Nanobody design review: TonB-dependent receptor plug domain-containing protein

Target sequence: MRIATPLLALLITACATAGGTGSSRDPSVLTQEEIVEANQLNVLDLIRSDRPHWLRIRGSTSLTQEPEIRVYLDGVHAGGVEMLADIATINVEEIHYYDARQAQYRFGVGHVQGAIEVITKRD

Starting nanobody, numbered sequentially along the chain: QVQLVESGGGLVQPGGSLRLSCAASGFTGRIEGMGWYRQAPGKQRELVARFITPGMTIYADSVKGRFTISGDNAKNTVYLQMNSLKPEDTAVYYCNATQRVGPGSRDFDAYWGQGTQVTVSS

Computed backbone of the complex, before any changes:
Amino acid sequence: MRIATPLLALLITACATAGGTGSSRDPSVLTQEEIVEANQLNVLDLIRSDRPHWLRIRGSTSLTQEPEIRVYLDGVHAGGVEMLADIATINVEEIHYYDARQAQYRFGVGHVQGAIEVITKRD
Amino acid sequence: QVQLVESGGGLVQPGGSLRLSCAASGFTGRIEGMGWYRQAPGKQRELVARFITPGMTIYADSVKGRFTISGDNAKNTVYLQMNSLKPEDTAVYYCNATQRVGPGSRDFDAYWGQGTQVTVSS
């Protein structure tokens, strides 16, 4: 019973994992492997190179709102997109993009332009 | 039981200096990062400086060159040296610490101190 359930899900995942020698990727995530392969020195340049669409301002905003992409570092808000230039890629485990609805779900209201979440390496 | 205790706030004239301290106690396991946030009346809390890993710190643009974050690992303490203070720096300053939780790489607990008032007034 326990082995059969993980076997069905893990075998399909394991088949994808066994066949996944870097051939598939999640467009909303930059993994550590992708970060190293891109060979950029800071996170802003990495995103500009490999995920430029994460930096686009989307939709219209009211005249009274200041639209910005919110940046999170290890679960805490750290600023806007300019902060990404201060984060060296050598320290980064992964980077995750959230559109406005996903960011509202994860981080709460006020994410009209979505969010970028930077996770540093465990050590 | 987990505590972050800030100290060192006060009243200072423009151009003056203060040094904030934050002592961490009661944590089990590794603290992944520590830093300082501030909140002025009527504004949202904002990052001031954060110490992430040995050798990596980040600062808000408004404080670069004036503020320095440092730590004392032997005392589980982080400091904020604030020089060339301006009236715009007036705020309650909060210490923050984060710990990674669970097997997910995006799961963090955040802990906050009670805050220490900094007032820069002519």

None of these binders has been made or assayed; structures and outcomes alike are computed predictions.

1. Ile58→Phe/Tyr59→His/Phe108→Leu seems to diminish predicted affinity sharply, so the starting design remains the template. In the binder's CDR2, Phe58 lies against target Met83 and Asp86 as isoleucine does, while His59 loses tyrosine's faint contact with that pair. In CDR3, Leu108 keeps target Asp74 but no longer reaches Ile119. Binder Arg100 also loses its hydrogen bond to the target's Thr120 backbone. The three mutations come together, so none can be blamed alone.

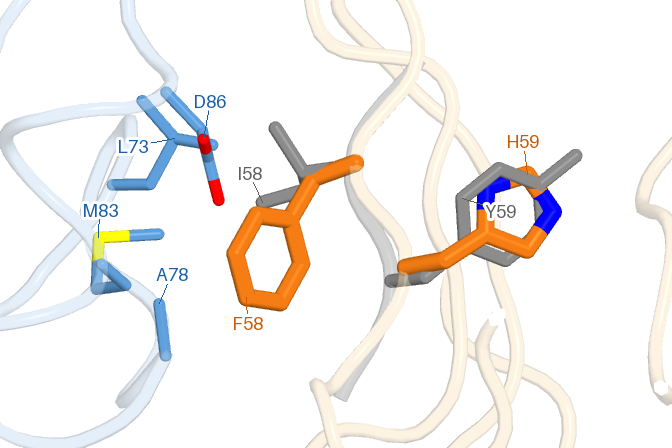
Ile58→Phe/Tyr59→His, with old side chains in gray, new ones in orange, and target Leu73, Ala78, Met83 and Asp86 in blue. Only one of the repeated predictions is pictured each time, with dashes for its possible hydrogen bonds; the description keeps to bonds found in a majority of the models.

2. Flagging Phe108→Lys: predicted to bind more loosely than the template, and not kept. Lysine forms a salt bridge with target Asp74 and hydrogen bonds to Thr120, but gives up Ile119. Binder Arg30 and Arg100 gain salt bridges to target Asp123 and Glu93 respectively, though Arg100 again loses its backbone bond. The added polar contacts apparently do not make up for a ring resting on a hydrophobic side chain.

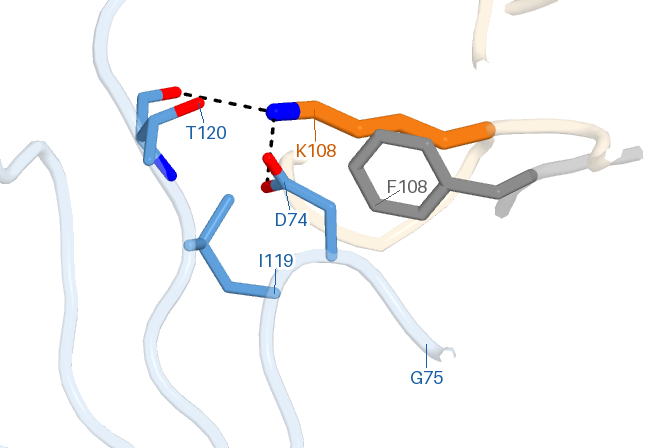
Phe108→Lys beside target Asp74, Gly75, Ile119 and Thr120.

3. Taken on its own, Glu32→Gln appears to favor binding in the model, and the variant becomes the template. Glutamate at this CDR1 position has no stable partner. Glutamine settles against target Asp74 and hydrogen-bonds to Thr120 and the Lys121 backbone, while binder Arg100 gains a salt bridge to target Glu93. A neutral amide probably fits because it can donate hydrogen bonds and approach an aspartate without repulsion.

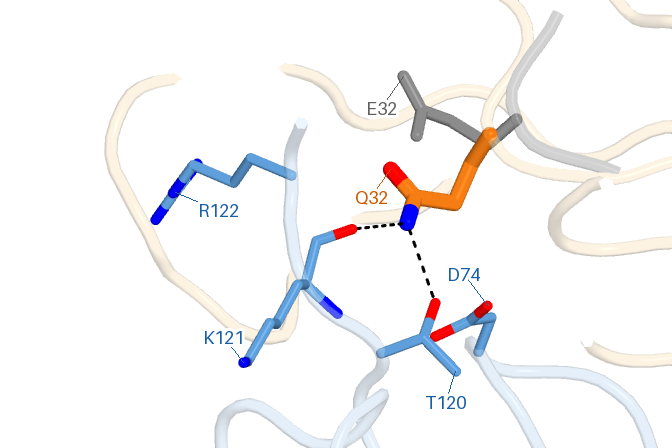
Glu32→Gln with target Asp74, Thr120, Lys121 and Arg122.

4. For Gln32→Tyr/Ser105→His/Phe108→Tyr, the computed call is much worse, and the template stands. Tyr32 rests on target Lys121 and Arg122 without glutamine's hydrogen bonds. In CDR3, His105 trades a hydrogen bond to target Glu94 for packing against Glu93, Glu94 and Ile119. Tyr108 touches target Asp74 and Gly75 but leaves Ile119, and binder Arg100 loses its salt bridge. Any of these losses could contribute.

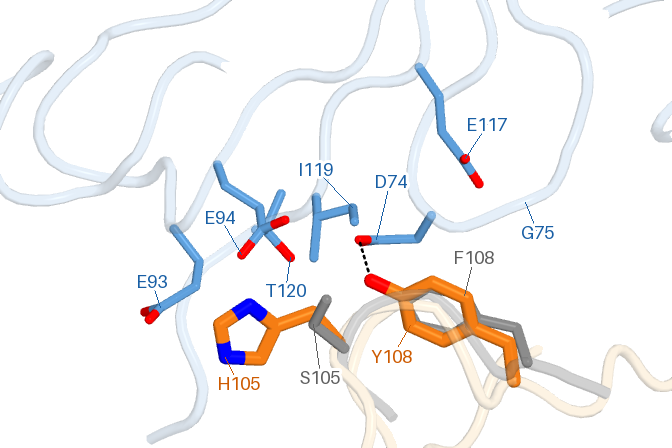
Ser105→His/Phe108→Tyr near target Asp74, Gly75, Glu93, Glu94 and Ile119.

5. The thing to know about Phe108→Gly is that it greatly weakens the predicted interaction, so it is dropped. Removing the side chain removes its packing against target Asp74 and Ile119, with nothing gained in return. This round is the cleanest evidence that the ring matters, although glycine may also make CDR3 more flexible.

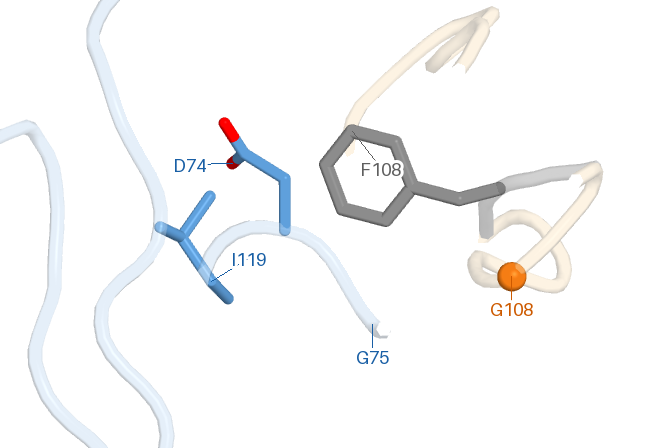
Phe108→Gly with target Asp74, Gly75 and Ile119.

6. The modelled interface after Gln32→Thr/Asn96→Trp/Phe108→Trp is plausibly far less stable, and the template is unchanged. Beforehand, Gln32 bonds to target Thr120 and Lys121, Asn96 in CDR3 grazes target Val76, and Phe108 covers target Asp74 and Ile119. The variant cannot be placed reliably on the target, so its contacts are unknown. Crowding by two tryptophans is only a guess.

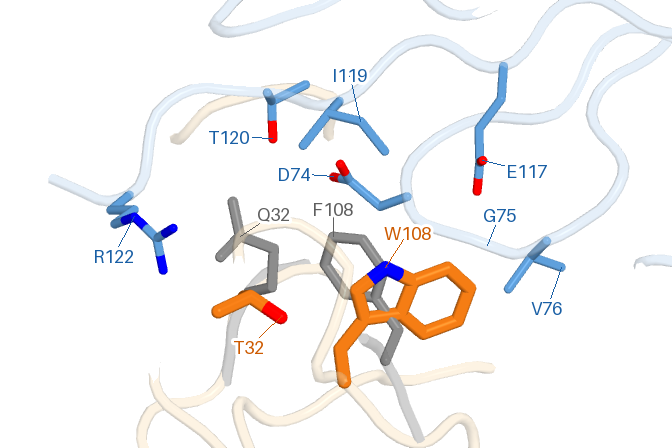
Gln32→Thr/Phe108→Trp laid onto the template's pose, near target Asp74, Val76, Ile119 and Thr120.

7. Thr98→Arg seems to cut predicted affinity severely and is set aside. In the template, this small CDR3 residue sits against target Val76. With arginine, no dependable binding arrangement emerges. A long, charged side chain may simply not fit where threonine meets a hydrophobic valine.

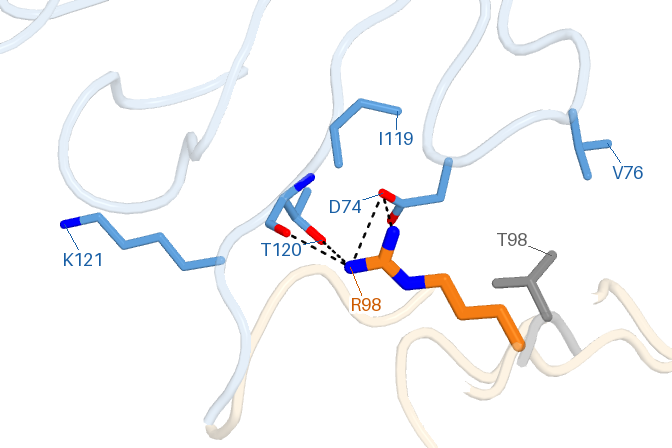
Thr98→Arg among target Asp74, Val76, Ile119 and Thr120.

8. Flagging Arg50→Leu/Ser105→Phe/Arg106→Trp: expected to be looser than the template, which stays. Position 50 in CDR2 only brushes target Leu73 with either residue. Phe105 loses serine's bond to target Glu94 and finds no replacement. Trp106 retains target Ile119 and a backbone hydrogen bond to the target's own Arg106, but lets go of target His96 and Tyr98. Binder Arg100 loses its salt bridge too. The added hydrophobic bulk appears to cost polar contacts without buying new packing.

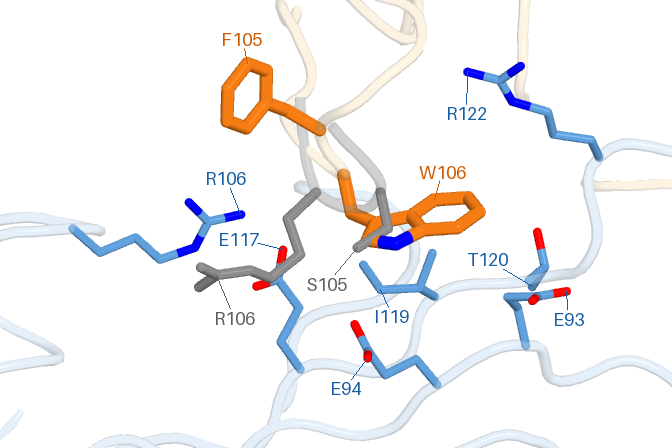
Binder Ser105→Phe/Arg106→Trp with target Glu93, Glu94, Arg106 and Ile119.

9. Taken as a set, Gln32→Tyr/Ile52→Pro/Ile58→Tyr appears to disfavor modelled binding strongly and is not adopted. Here Tyr32 packs broadly and does hydrogen-bond to target Thr120 and Lys121, while Tyr58 keeps target Met83 and Asp86. Pro52 in CDR2 loses isoleucine's hold on target Leu73 and Thr120, although binder Arg50 and Met56 now pack against that leucine. The missing isoleucine, a loop strained by proline and an oversized ring at 58 are all possible causes.

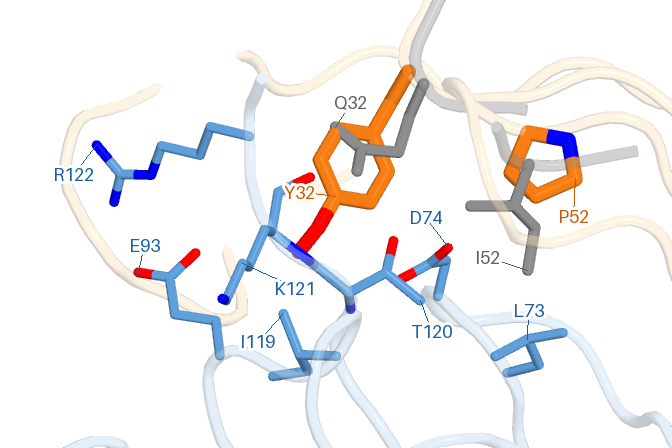
Gln32→Tyr/Ile52→Pro near target Leu73, Asp74, Thr120 and Lys121.

10. For Arg30→Gly, the predicted call is no real difference, and the template keeps arginine. This CDR1 side chain only skims target Arg122 and Asp123, and glycine makes no lasting contact. Such a light touch seems to contribute little.

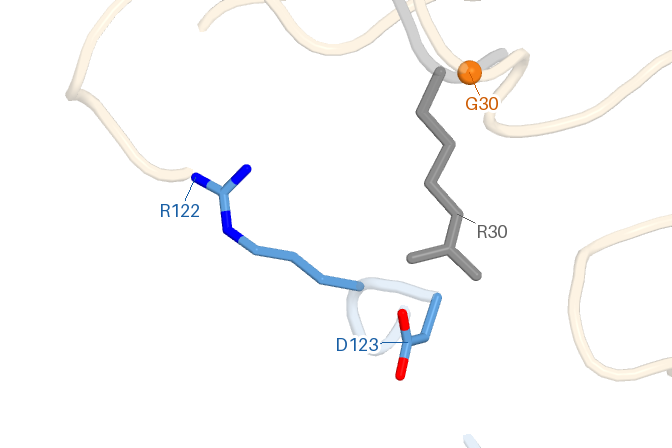
Arg30→Gly beside target Arg122 and Asp123.

11. The thing to know about Met56→Leu is that it strengthens the computed interaction, so it joins Gln32 in the template. Both side chains lie against target Ile87 and Asn91 from CDR2. Elsewhere, binder Arg30 gains a hydrogen bond to the target's Arg122 backbone. The unchanged local contacts do not explain the gain, though leucine may fill the same space with less flexibility to lose on binding.

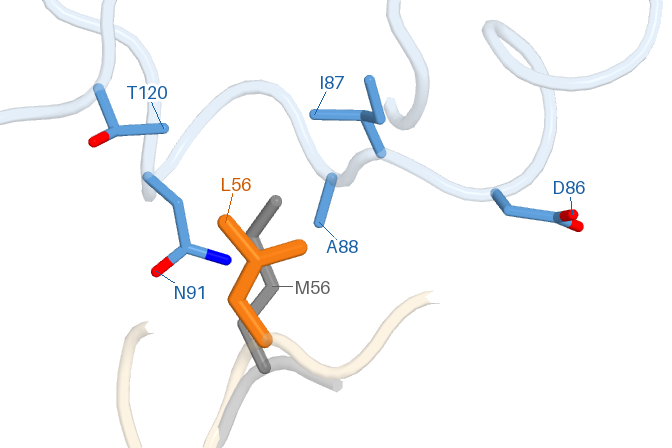
Met56→Leu with target Asp86, Ile87, Ala88 and Asn91.

12. The interface after Ile58→Gln is predicted to be much less stable, and isoleucine stays. Glutamine keeps target Met83 but exchanges Asp86 for Leu73. Binder Gln32 gains a bond to target Asp74 while losing the one to Lys121, binder Arg50 picks up target Leu73 and Val76, and the Arg100 salt bridge disappears. A polar amide is probably a poor partner for this largely hydrophobic patch, and the disturbance seems to spread beyond it.

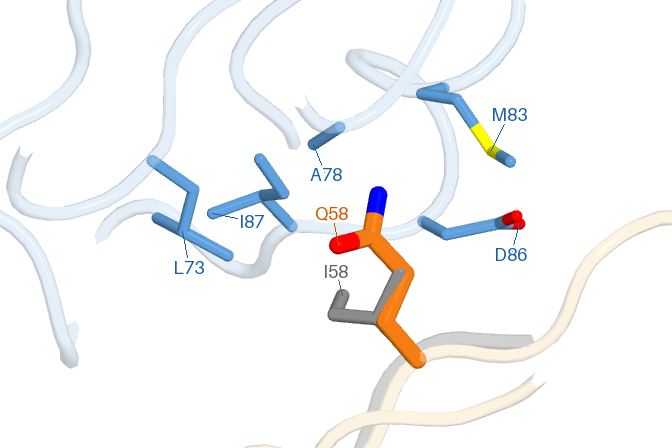
Ile58→Gln among target Leu73, Met83, Asp86 and Ile87.

13. Ser105→Pro seems to leave predicted affinity intact and is not carried forward. Proline cannot make serine's hydrogen bond to target Glu94, but it nestles against the same residue. That suggests the bond is dispensable and that this part of CDR3 accepts a constrained backbone.

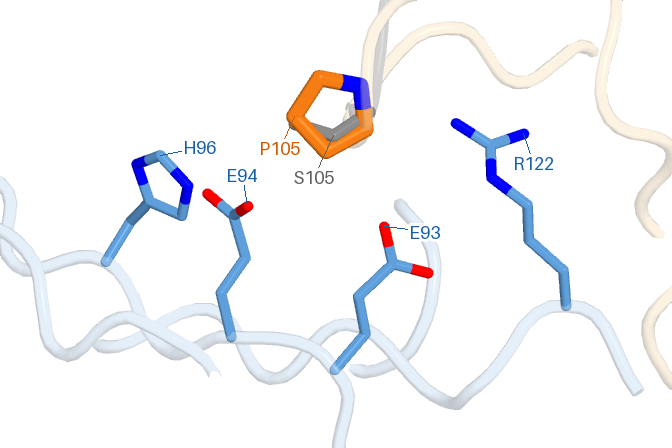
Ser105→Pro near target Glu93, Glu94 and His96.

14. Flagging Thr57→Lys/Ile58→Leu/Ala110→Val: predicted to be tighter than the template, and all three are adopted. Position 57 in CDR2 has no persistent target contact before or after. Leu58 holds target Met83 and Asp86 and adds Ile87, while Val110 in CDR3 turns a glancing contact with target Val76 into real packing. Binder Gln32 and Thr98 gain hydrogen bonds to the target backbone at Thr120 and Asp74 respectively, though binder Ser105 and Arg106 each lose a bond. Fuller hydrophobic packing is a likely reason, but the round does not isolate any one mutation.

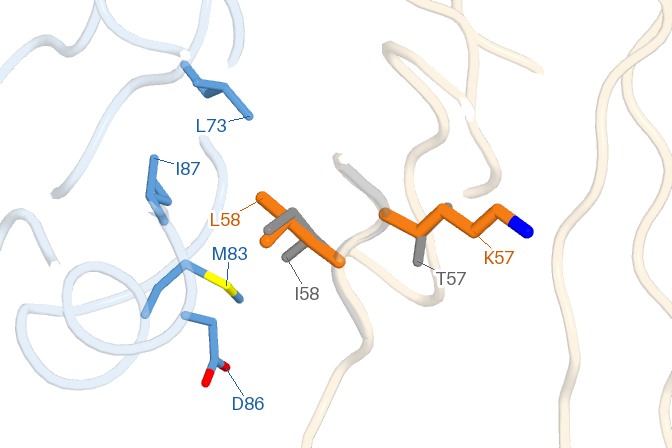
Thr57→Lys/Ile58→Leu, with the earlier binder laid onto the variant's pose, near target Met83, Asp86 and Ile87.

15. Taken on its own, binder Arg106→Thr appears to be binding-neutral in the model, and the template keeps arginine. Threonine gives up packing against target Glu94 and His96, retains Ile119 and restores the backbone hydrogen bond to target Arg106. Either these changes offset one another or the long side chain adds little.

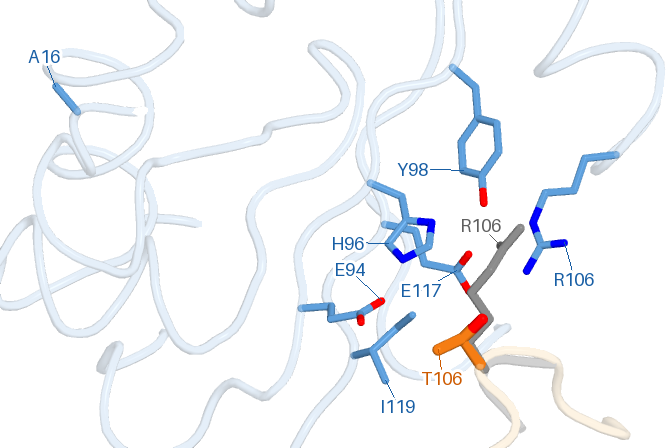
Binder Arg106→Thr with target Glu94, His96, Arg106 and Ile119.

The best design overall comes from round 14 and carries Glu32→Gln/Met56→Leu/Thr57→Lys/Ile58→Leu/Ala110→Val. It is predicted to bind far better than the starting nanobody, and its interface is modelled with confidence.

Final sequence: QVQLVESGGGLVQPGGSLRLSCAASGFTGRIQGMGWYRQAPGKQRELVARFITPGLKLYADSVKGRFTISGDNAKNTVYLQMNSLKPEDTAVYYCNATQRVGPGSRDFDVYWGQGTQVTVSS

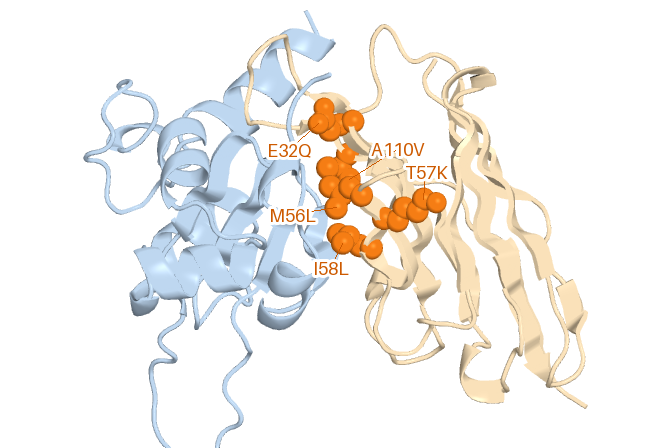
The final complex, with the target in pale blue, the binder in pale orange and side chains that differ from the start as orange spheres.

The predictions favor a binder that covers this target's hydrophobic patches with closely fitting side chains. In CDR2, that means aliphatic residues: Ile52 against target Leu73, Leu56 against target Ile87 and Asn91, and Leu58 against target Met83 and Ile87. In CDR3, they favor Phe108 across target Asp74 and Ile119, with compact Thr98 and Val110 joining framework Tyr37 and Trp112 around target Val76. Position 32 does best with a neutral amide that bonds to target Thr120 and Lys121. Salt bridges from binder Lys64, Arg100 and Asp107 to target Asp86, Glu93 and Arg106 respectively complete the modelled interface, though no round mutates them.

The predictions argue against lysine or glycine at binder position 108, glutamine at 58, arginine at 98 and glutamate at 32. Aromatics at 32 or 58, proline at 52 and the other replacements tried for Phe108 are suspect, but appear only in combinations. Binder positions 30, 105 and 106 each tolerate a very different residue and look like the freest to vary. Extra polar contacts are not expected to pay off when they come at the expense of hydrophobic packing.